# Interface substitutions in an antibody Fv designed against a DUF222 protein

The target is a DUF222 domain-containing protein from Mycolicibacterium, and the sequence used may represent a single domain. Its binding site is an arginine-rich surface of helices and short loops. All structures and effects on binding are model predictions, and none is measured in an assay.

Target sequence: MDGSDVQAAVRTLRAAFDEAAAGRLDLLTADQLFAVLDDVHALACRLPALRHRLVARLQVETSPGDLGARSWREALRVRYRLSGGAANRWLTQAEAFGPRGP

Starting Fv sequence: VH: QVQLPESGPRLVKPSETLSLTCSVSGESITSGYDEWTWIRQHPGKGLEWIGNIDQGEDTDYSPSLKTRLTISIDTSKNQFYLRLNSATAADTAVYYCARTGGYGYDDDNPYWIMDVWGQGTTVTVSS VL: DIVMTQSPLSLPVTPGEPASISCRSSQSLNIFDENDYLDWYLQKPGQSPQLLIYLASNRFSGVPDRFSGSGSGTYFTLKISRVEAEDVGVYYCMQDLYSPPTFGQGTKVEIK

Residues are numbered sequentially along each chain, without an antibody numbering scheme. Each step modifies the parent sequence, meaning the best design up to that point.

## Light-chain CDR-L3 and neighbouring loops

Light-chain S99V yields a binder predicted to grip the target less firmly than the parent sequence, and it is discarded. Valine keeps serine's main-chain hydrogen bond with target R81 and adds packing against that residue. Elsewhere, heavy-chain E35 trades contact with target G84 for a hydrogen bond to N88, while heavy-chain E57 and D108 lose their salt bridge to target R70 and packing on F97, respectively. The branched side chain may unsettle the wider fit.

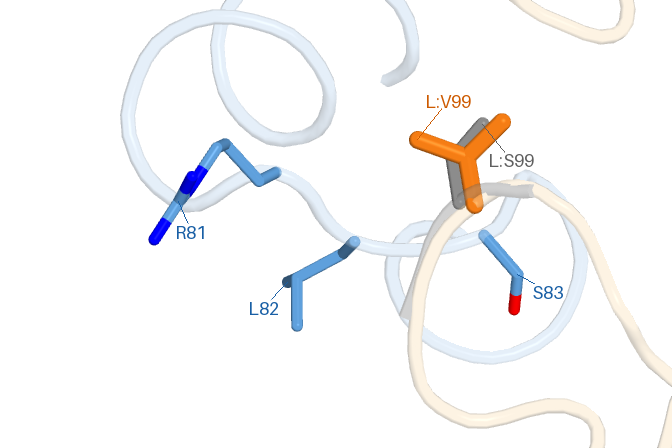
Light-chain S99V beside target R81, L82 and S83, with the old side chain in gray, the new one in orange and target residues in blue. Here and below, any dashes link polar atoms that lie close in one sampled model; the text counts only contacts that most of the models share.

Engineered together into the parent sequence, heavy-chain E35P and Y105R and light-chain F32D greatly loosen predicted binding. The original residues rest against target G84, T92, and L47 and R51, respectively. The variant has no reliable bound model and is dropped, with no single substitution identifiable as the cause.

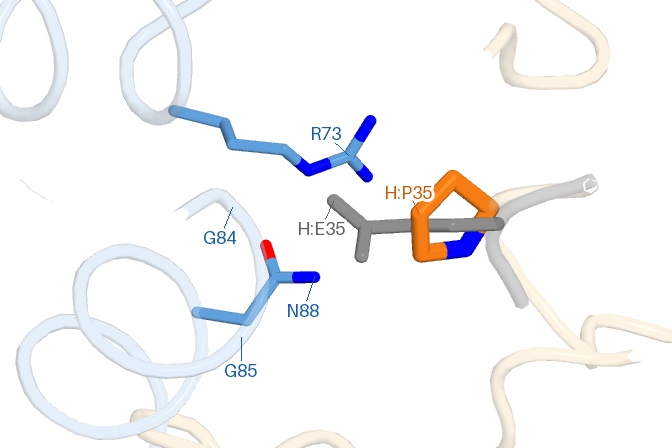
Heavy-chain E35P, overlaid on the parent's pose, near target R73, G84, G85 and N88.

With light-chain S99K in place, the binder is predicted to underperform the parent sequence, so serine stays. The variant's placement is uncertain, but a long, positive side chain is plausibly a poor neighbour for target R81.

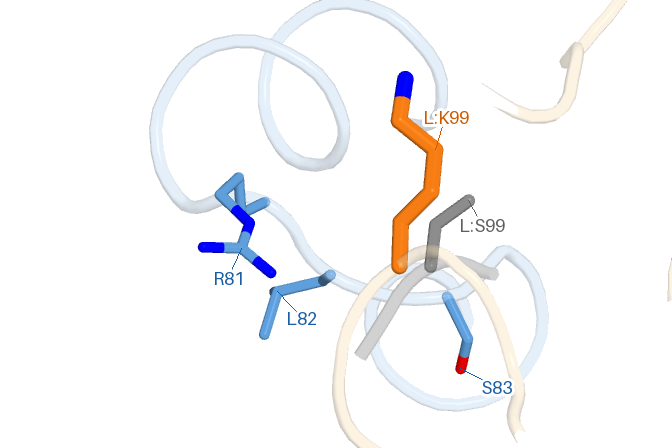
Light-chain S99K beside target R81, L82 and S83.

Light-chain S99P yields a binder expected to grip far less firmly, and it too is set aside. No dependable pose emerges. Proline restricts the backbone and lacks an amide hydrogen, either of which could disrupt main-chain pairing with target R81. Together, these variants suggest that the position suits a small, unconstraining residue.

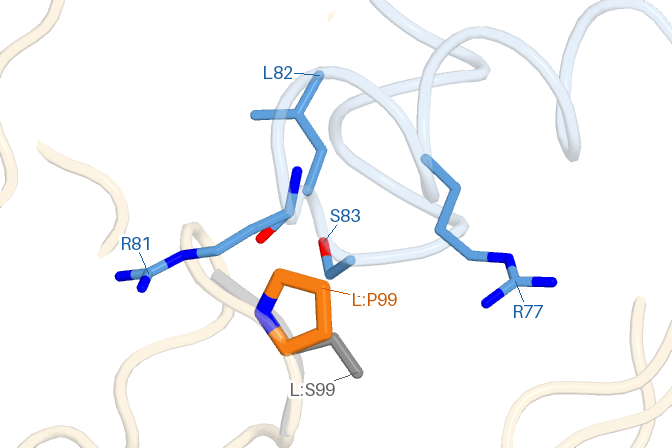
Light-chain S99P, overlaid on the parent's pose, near target R77, R81, L82 and S83.

## CDR-L1 and the target's central segment

Engineered into the parent sequence, light-chain F32L tightens predicted binding and is carried forward. Phenylalanine lies against target L47 and R51, and leucine keeps both contacts while adding P48. Light-chain E34 takes over the salt bridge to R51 from D33, and light-chain I31 loses its backbone hydrogen bond to R51. A smaller aliphatic group appears to fit this hydrophobic patch better than a flat ring.

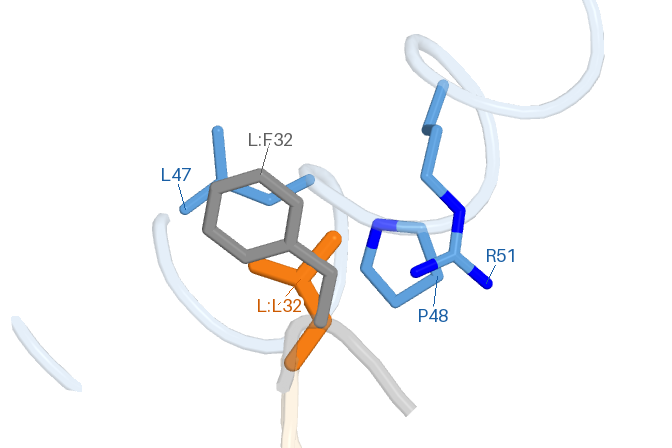
Light-chain F32L against target L47, P48 and R51.

With heavy-chain W112F and light-chain D96L and S99L in place, the binder falls far below the parent sequence in the prediction and is not retained. The substitutions shrink the ring covering target G85, N88, R89 and T92, remove a side chain that hydrogen-bonds to target S83, and add bulk beside target R81. The complex cannot be modelled with confidence, and the three effects cannot be separated.

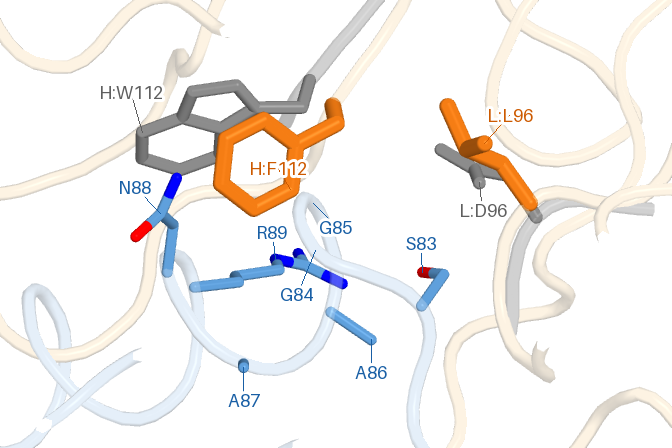
Heavy-chain W112F and light-chain D96L, overlaid on the parent's pose, along target S83 to R89.

Light-chain I31D yields a binder predicted to grip about as firmly as the parent sequence, which remains unchanged. Isoleucine only grazes target R51 and W90, whereas aspartate forms a salt bridge with the first and a hydrogen bond with the second. Light-chain D33 also pairs with target R89. However, light-chain E34 loses its bridge to R51, light-chain L32 leaves target P48, and heavy-chain W112 leaves target T92. The gains and losses seem to cancel.

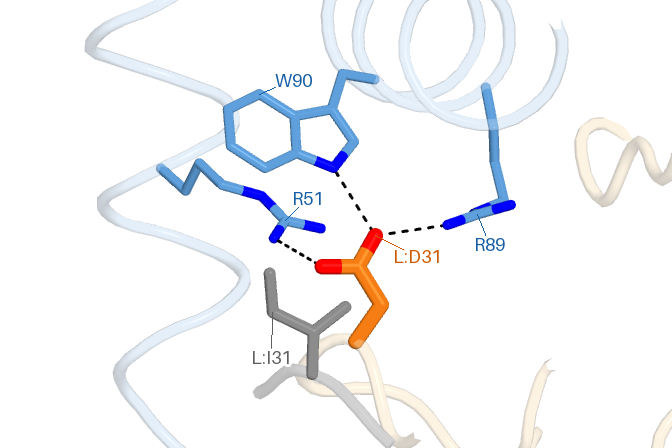
Light-chain I31D near target R51, R89 and W90.

## CDR-H2 and CDR-L1 on either flank

Engineered into the parent sequence, heavy-chain D58Q sharply loosens predicted binding and is rejected. The aspartate bridges target R73 and R77 and hydrogen-bonds to the backbone of target E74. Neutral glutamine cannot form salt bridges, and the variant has no trustworthy pose. Pairing with the arginines probably outweighs any repulsion from the nearby E74 side chain.

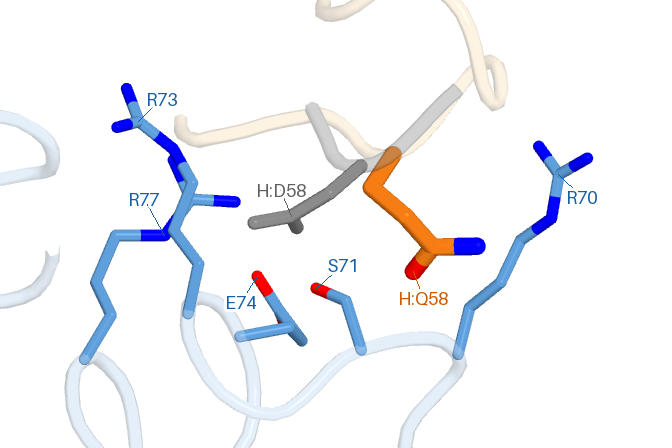
Heavy-chain D58Q among target R70, S71, R73, E74 and R77.

With light-chain L32S in place, the binder is predicted to underperform the parent sequence by a wide margin, so leucine is kept. The bound arrangement is unresolved, but serine is likely too small and polar to cover target L47, P48 and R51. The benefit of going smaller than phenylalanine appears to depend on keeping a hydrophobic side chain.

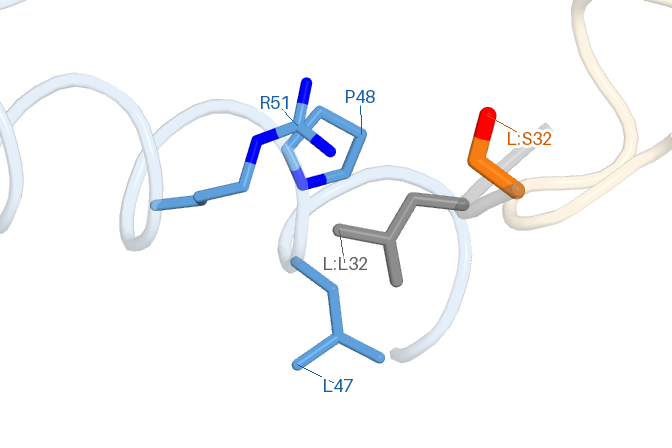
Light-chain L32S, overlaid on the parent's pose, beside target L47, P48 and R51.

Heavy-chain G56Y yields a binder predicted to grip more firmly, and it becomes the parent sequence. Glycine makes only marginal contact with target R70, while tyrosine settles against target S71. The ring probably adds buried surface at the edge of the site, and no existing contact is lost.

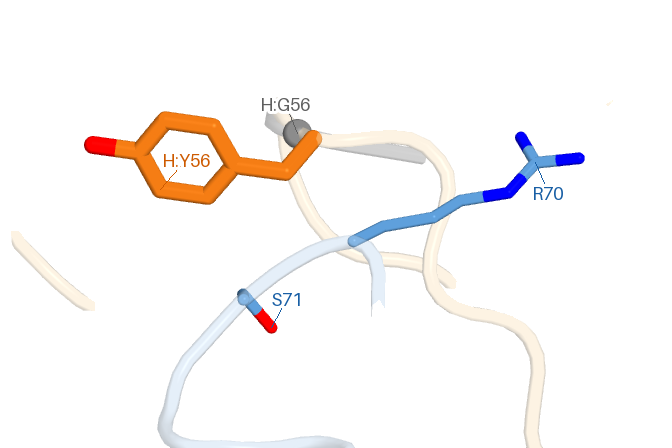
Heavy-chain G56Y beside target R70 and S71.

## Heavy-chain contacts along the G84–F97 helix

Engineered into the parent sequence, heavy-chain W112Y loosens predicted binding and is not kept. Tyrosine touches the same target residues as tryptophan (G85, N88, R89 and T92), but heavy-chain N109 loses its hydrogen bond to target Q93. The larger indole may cover the helix more fully and help hold CDR-H3 in position.

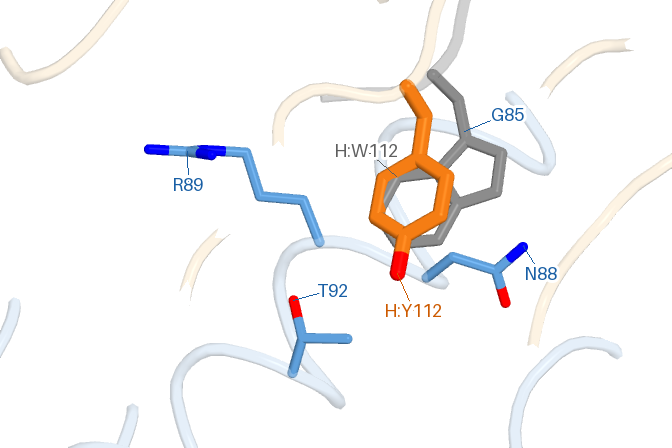
Heavy-chain W112Y against target G85, N88, R89 and T92.

With heavy-chain Y33E, E35K and E57Y in place, the binder is computed to fare far worse than the parent sequence and is discarded. In the parent, Y33 lies on target N88 and T92, while E35 and E57 form salt bridges with target R73 and R70, respectively. The set removes an aromatic contact and both charge pairs, and introduces a positive charge near R73. Any of these could contribute, and the variant cannot be placed reliably.

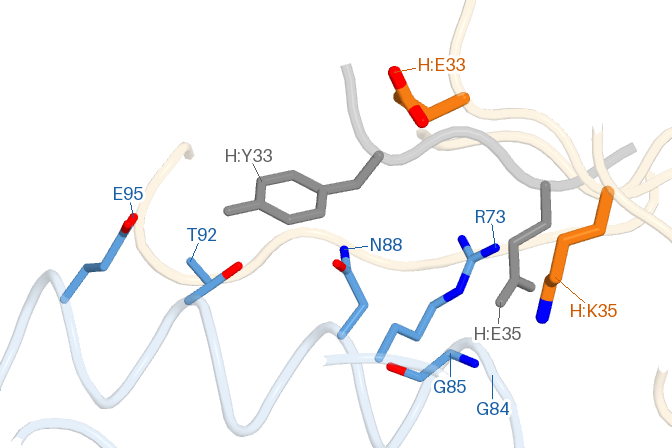
Heavy-chain E35K and Y33E near target R73, G84, G85, N88, T92 and E95.

## CDR-L3 against the R81–S83 loop

Light-chain D96E yields a binder expected to grip far less firmly, so aspartate stays. Glutamate retains the backbone hydrogen bond to target S83 but loses the side-chain one. Heavy-chain Y33 also loses its bond to target N88 and its contact with T92, and heavy-chain E35 loses its bond to target G85. New contacts from heavy-chain Y56 and light-chain I31 do not compensate. Since the charge is unchanged, side-chain length is the likely constraint.

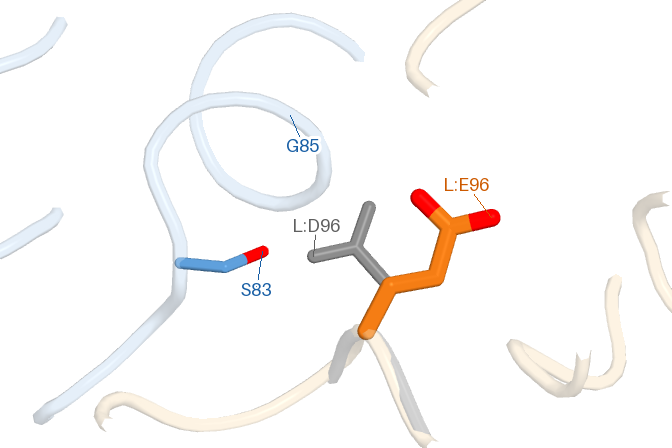
Light-chain D96E beside target S83 and G85.

Engineered into the parent sequence, light-chain L97V greatly loosens predicted binding and is dropped. Both residues make the same main-chain hydrogen bond with target S83, so the contacts do not explain the loss.

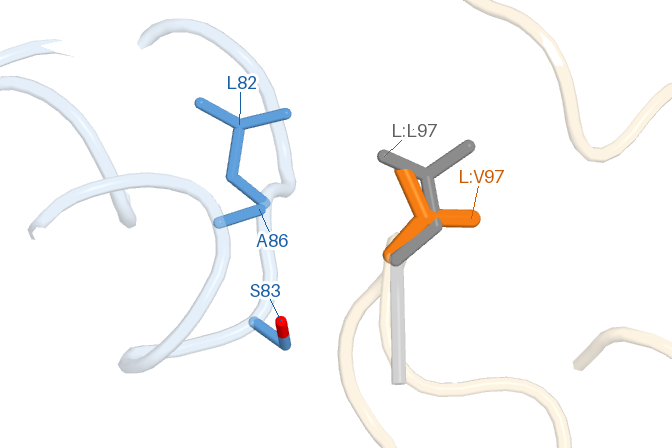
Light-chain L97V near target L82, S83 and A86.

With light-chain Y98W in place, the binder is predicted to underperform the parent sequence, and tyrosine is retained. Either ring rests on target L82, leaving no clear cause in the contacts.

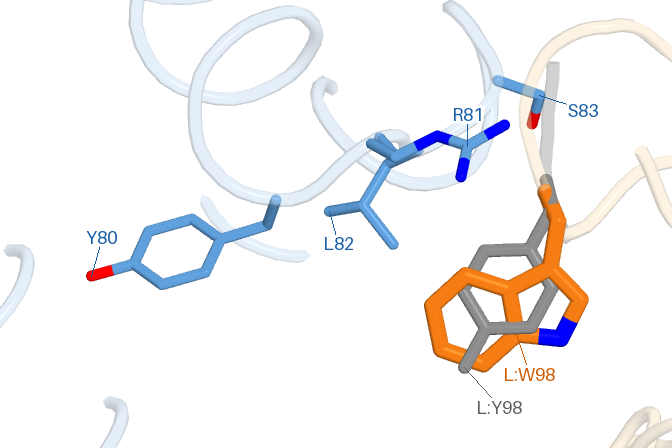
Light-chain Y98W beside target Y80, R81, L82 and S83.

## CDR-H1 and the surrounding arginines

Heavy-chain E35L and T59R together with light-chain N35D yield a binder predicted to grip more firmly, and all three are carried forward. Heavy-chain L35 still lies against target R73 and G84, but gives up glutamate's salt bridge to R73 and hydrogen bond to G85. Heavy-chain R59 keeps the backbone bond to target R77, although its charge sits close to target R70. Light-chain D35 turns a hydrogen bond with target R89 into a salt bridge.

Elsewhere, heavy-chain D58 gains packing on target R73 and loses its bond to E74. Heavy-chain N52 loses a bond to R73, and light-chain L32 loses contact with target R51. The new charge pair and a nonpolar fit at G84 are both plausible benefits, but no substitution is tested alone.

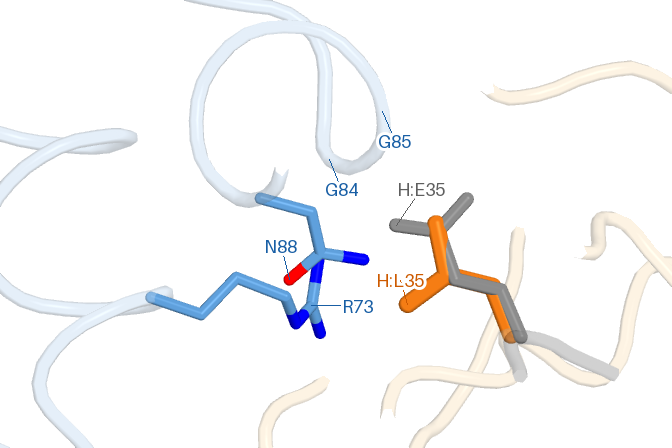
Heavy-chain E35L among target R73, G84, G85 and N88.

Engineered into the parent sequence, heavy-chain G32P roughly preserves predicted binding and is not adopted. Glycine has no steady contact with the target, and proline only brushes target R73, while heavy-chain D58 loses a backbone hydrogen bond to that arginine. This peripheral position seems to tolerate rigidity without benefiting from it.

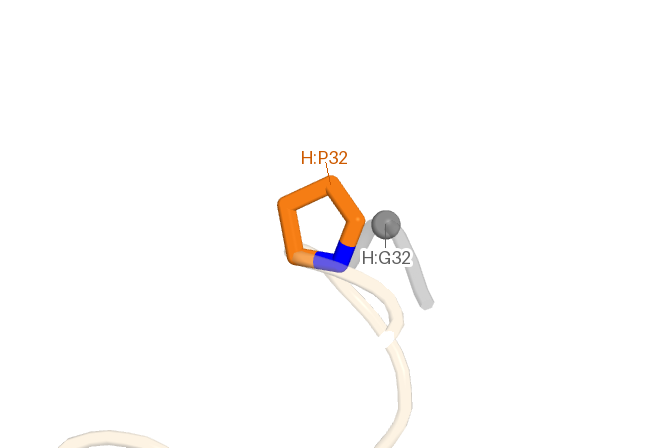
Heavy-chain G32P, with no target residue close enough to be drawn.

## The resulting interface

The best design carries heavy-chain E35L, G56Y and T59R and light-chain F32L and N35D. Its interface is modelled with confidence, and it is predicted to bind far better than the starting Fv.

Final Fv sequence: VH: QVQLPESGPRLVKPSETLSLTCSVSGESITSGYDLWTWIRQHPGKGLEWIGNIDQYEDRDYSPSLKTRLTISIDTSKNQFYLRLNSATAADTAVYYCARTGGYGYDDDNPYWIMDVWGQGTTVTVSS VL: DIVMTQSPLSLPVTPGEPASISCRSSQSLNILDEDDYLDWYLQKPGQSPQLLIYLASNRFSGVPDRFSGSGSGTYFTLKISRVEAEDVGVYYCMQDLYSPPTFGQGTKVEIK

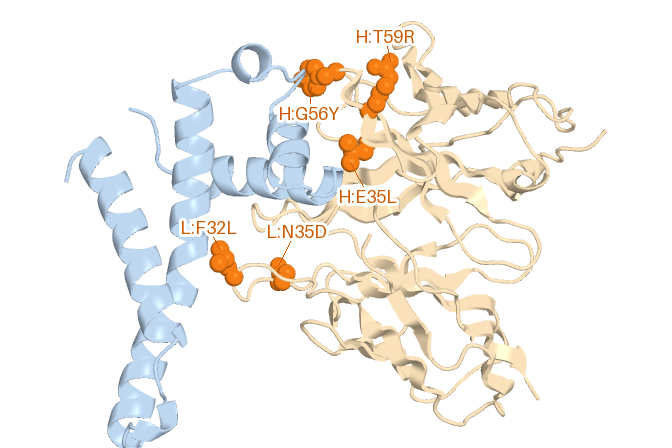
The final complex, with the target in pale blue, the binder in pale orange and side chains that differ from the start as orange spheres.

The predictions favor a binder that meets the target's arginines with acidic side chains. Heavy-chain D58, between target R73 and R77, has the clearest support. Heavy-chain D54, E57 and D60 pair with target R73, R70 and R77, respectively, and light-chain E34 and D35 pair with target R51 and R89. An additional acid may merely displace an existing pair, as at light-chain position 31.

The favored packing residues are leucine at light-chain position 32 on target L47 and P48, tryptophan at heavy-chain position 112 across target G85 to T92, and tyrosine at heavy-chain position 56 on target R70 and S71. Heavy-chain L35 and R59 and light-chain D35 are supported only as a set.

Along the target's R81–S83 loop, the predictions favor keeping light-chain D96, L97, Y98 and S99, where even conservative substitutions weaken modelled binding. They also argue against neutralizing heavy-chain D58, shrinking heavy-chain W112, or placing a small polar residue at light-chain position 32.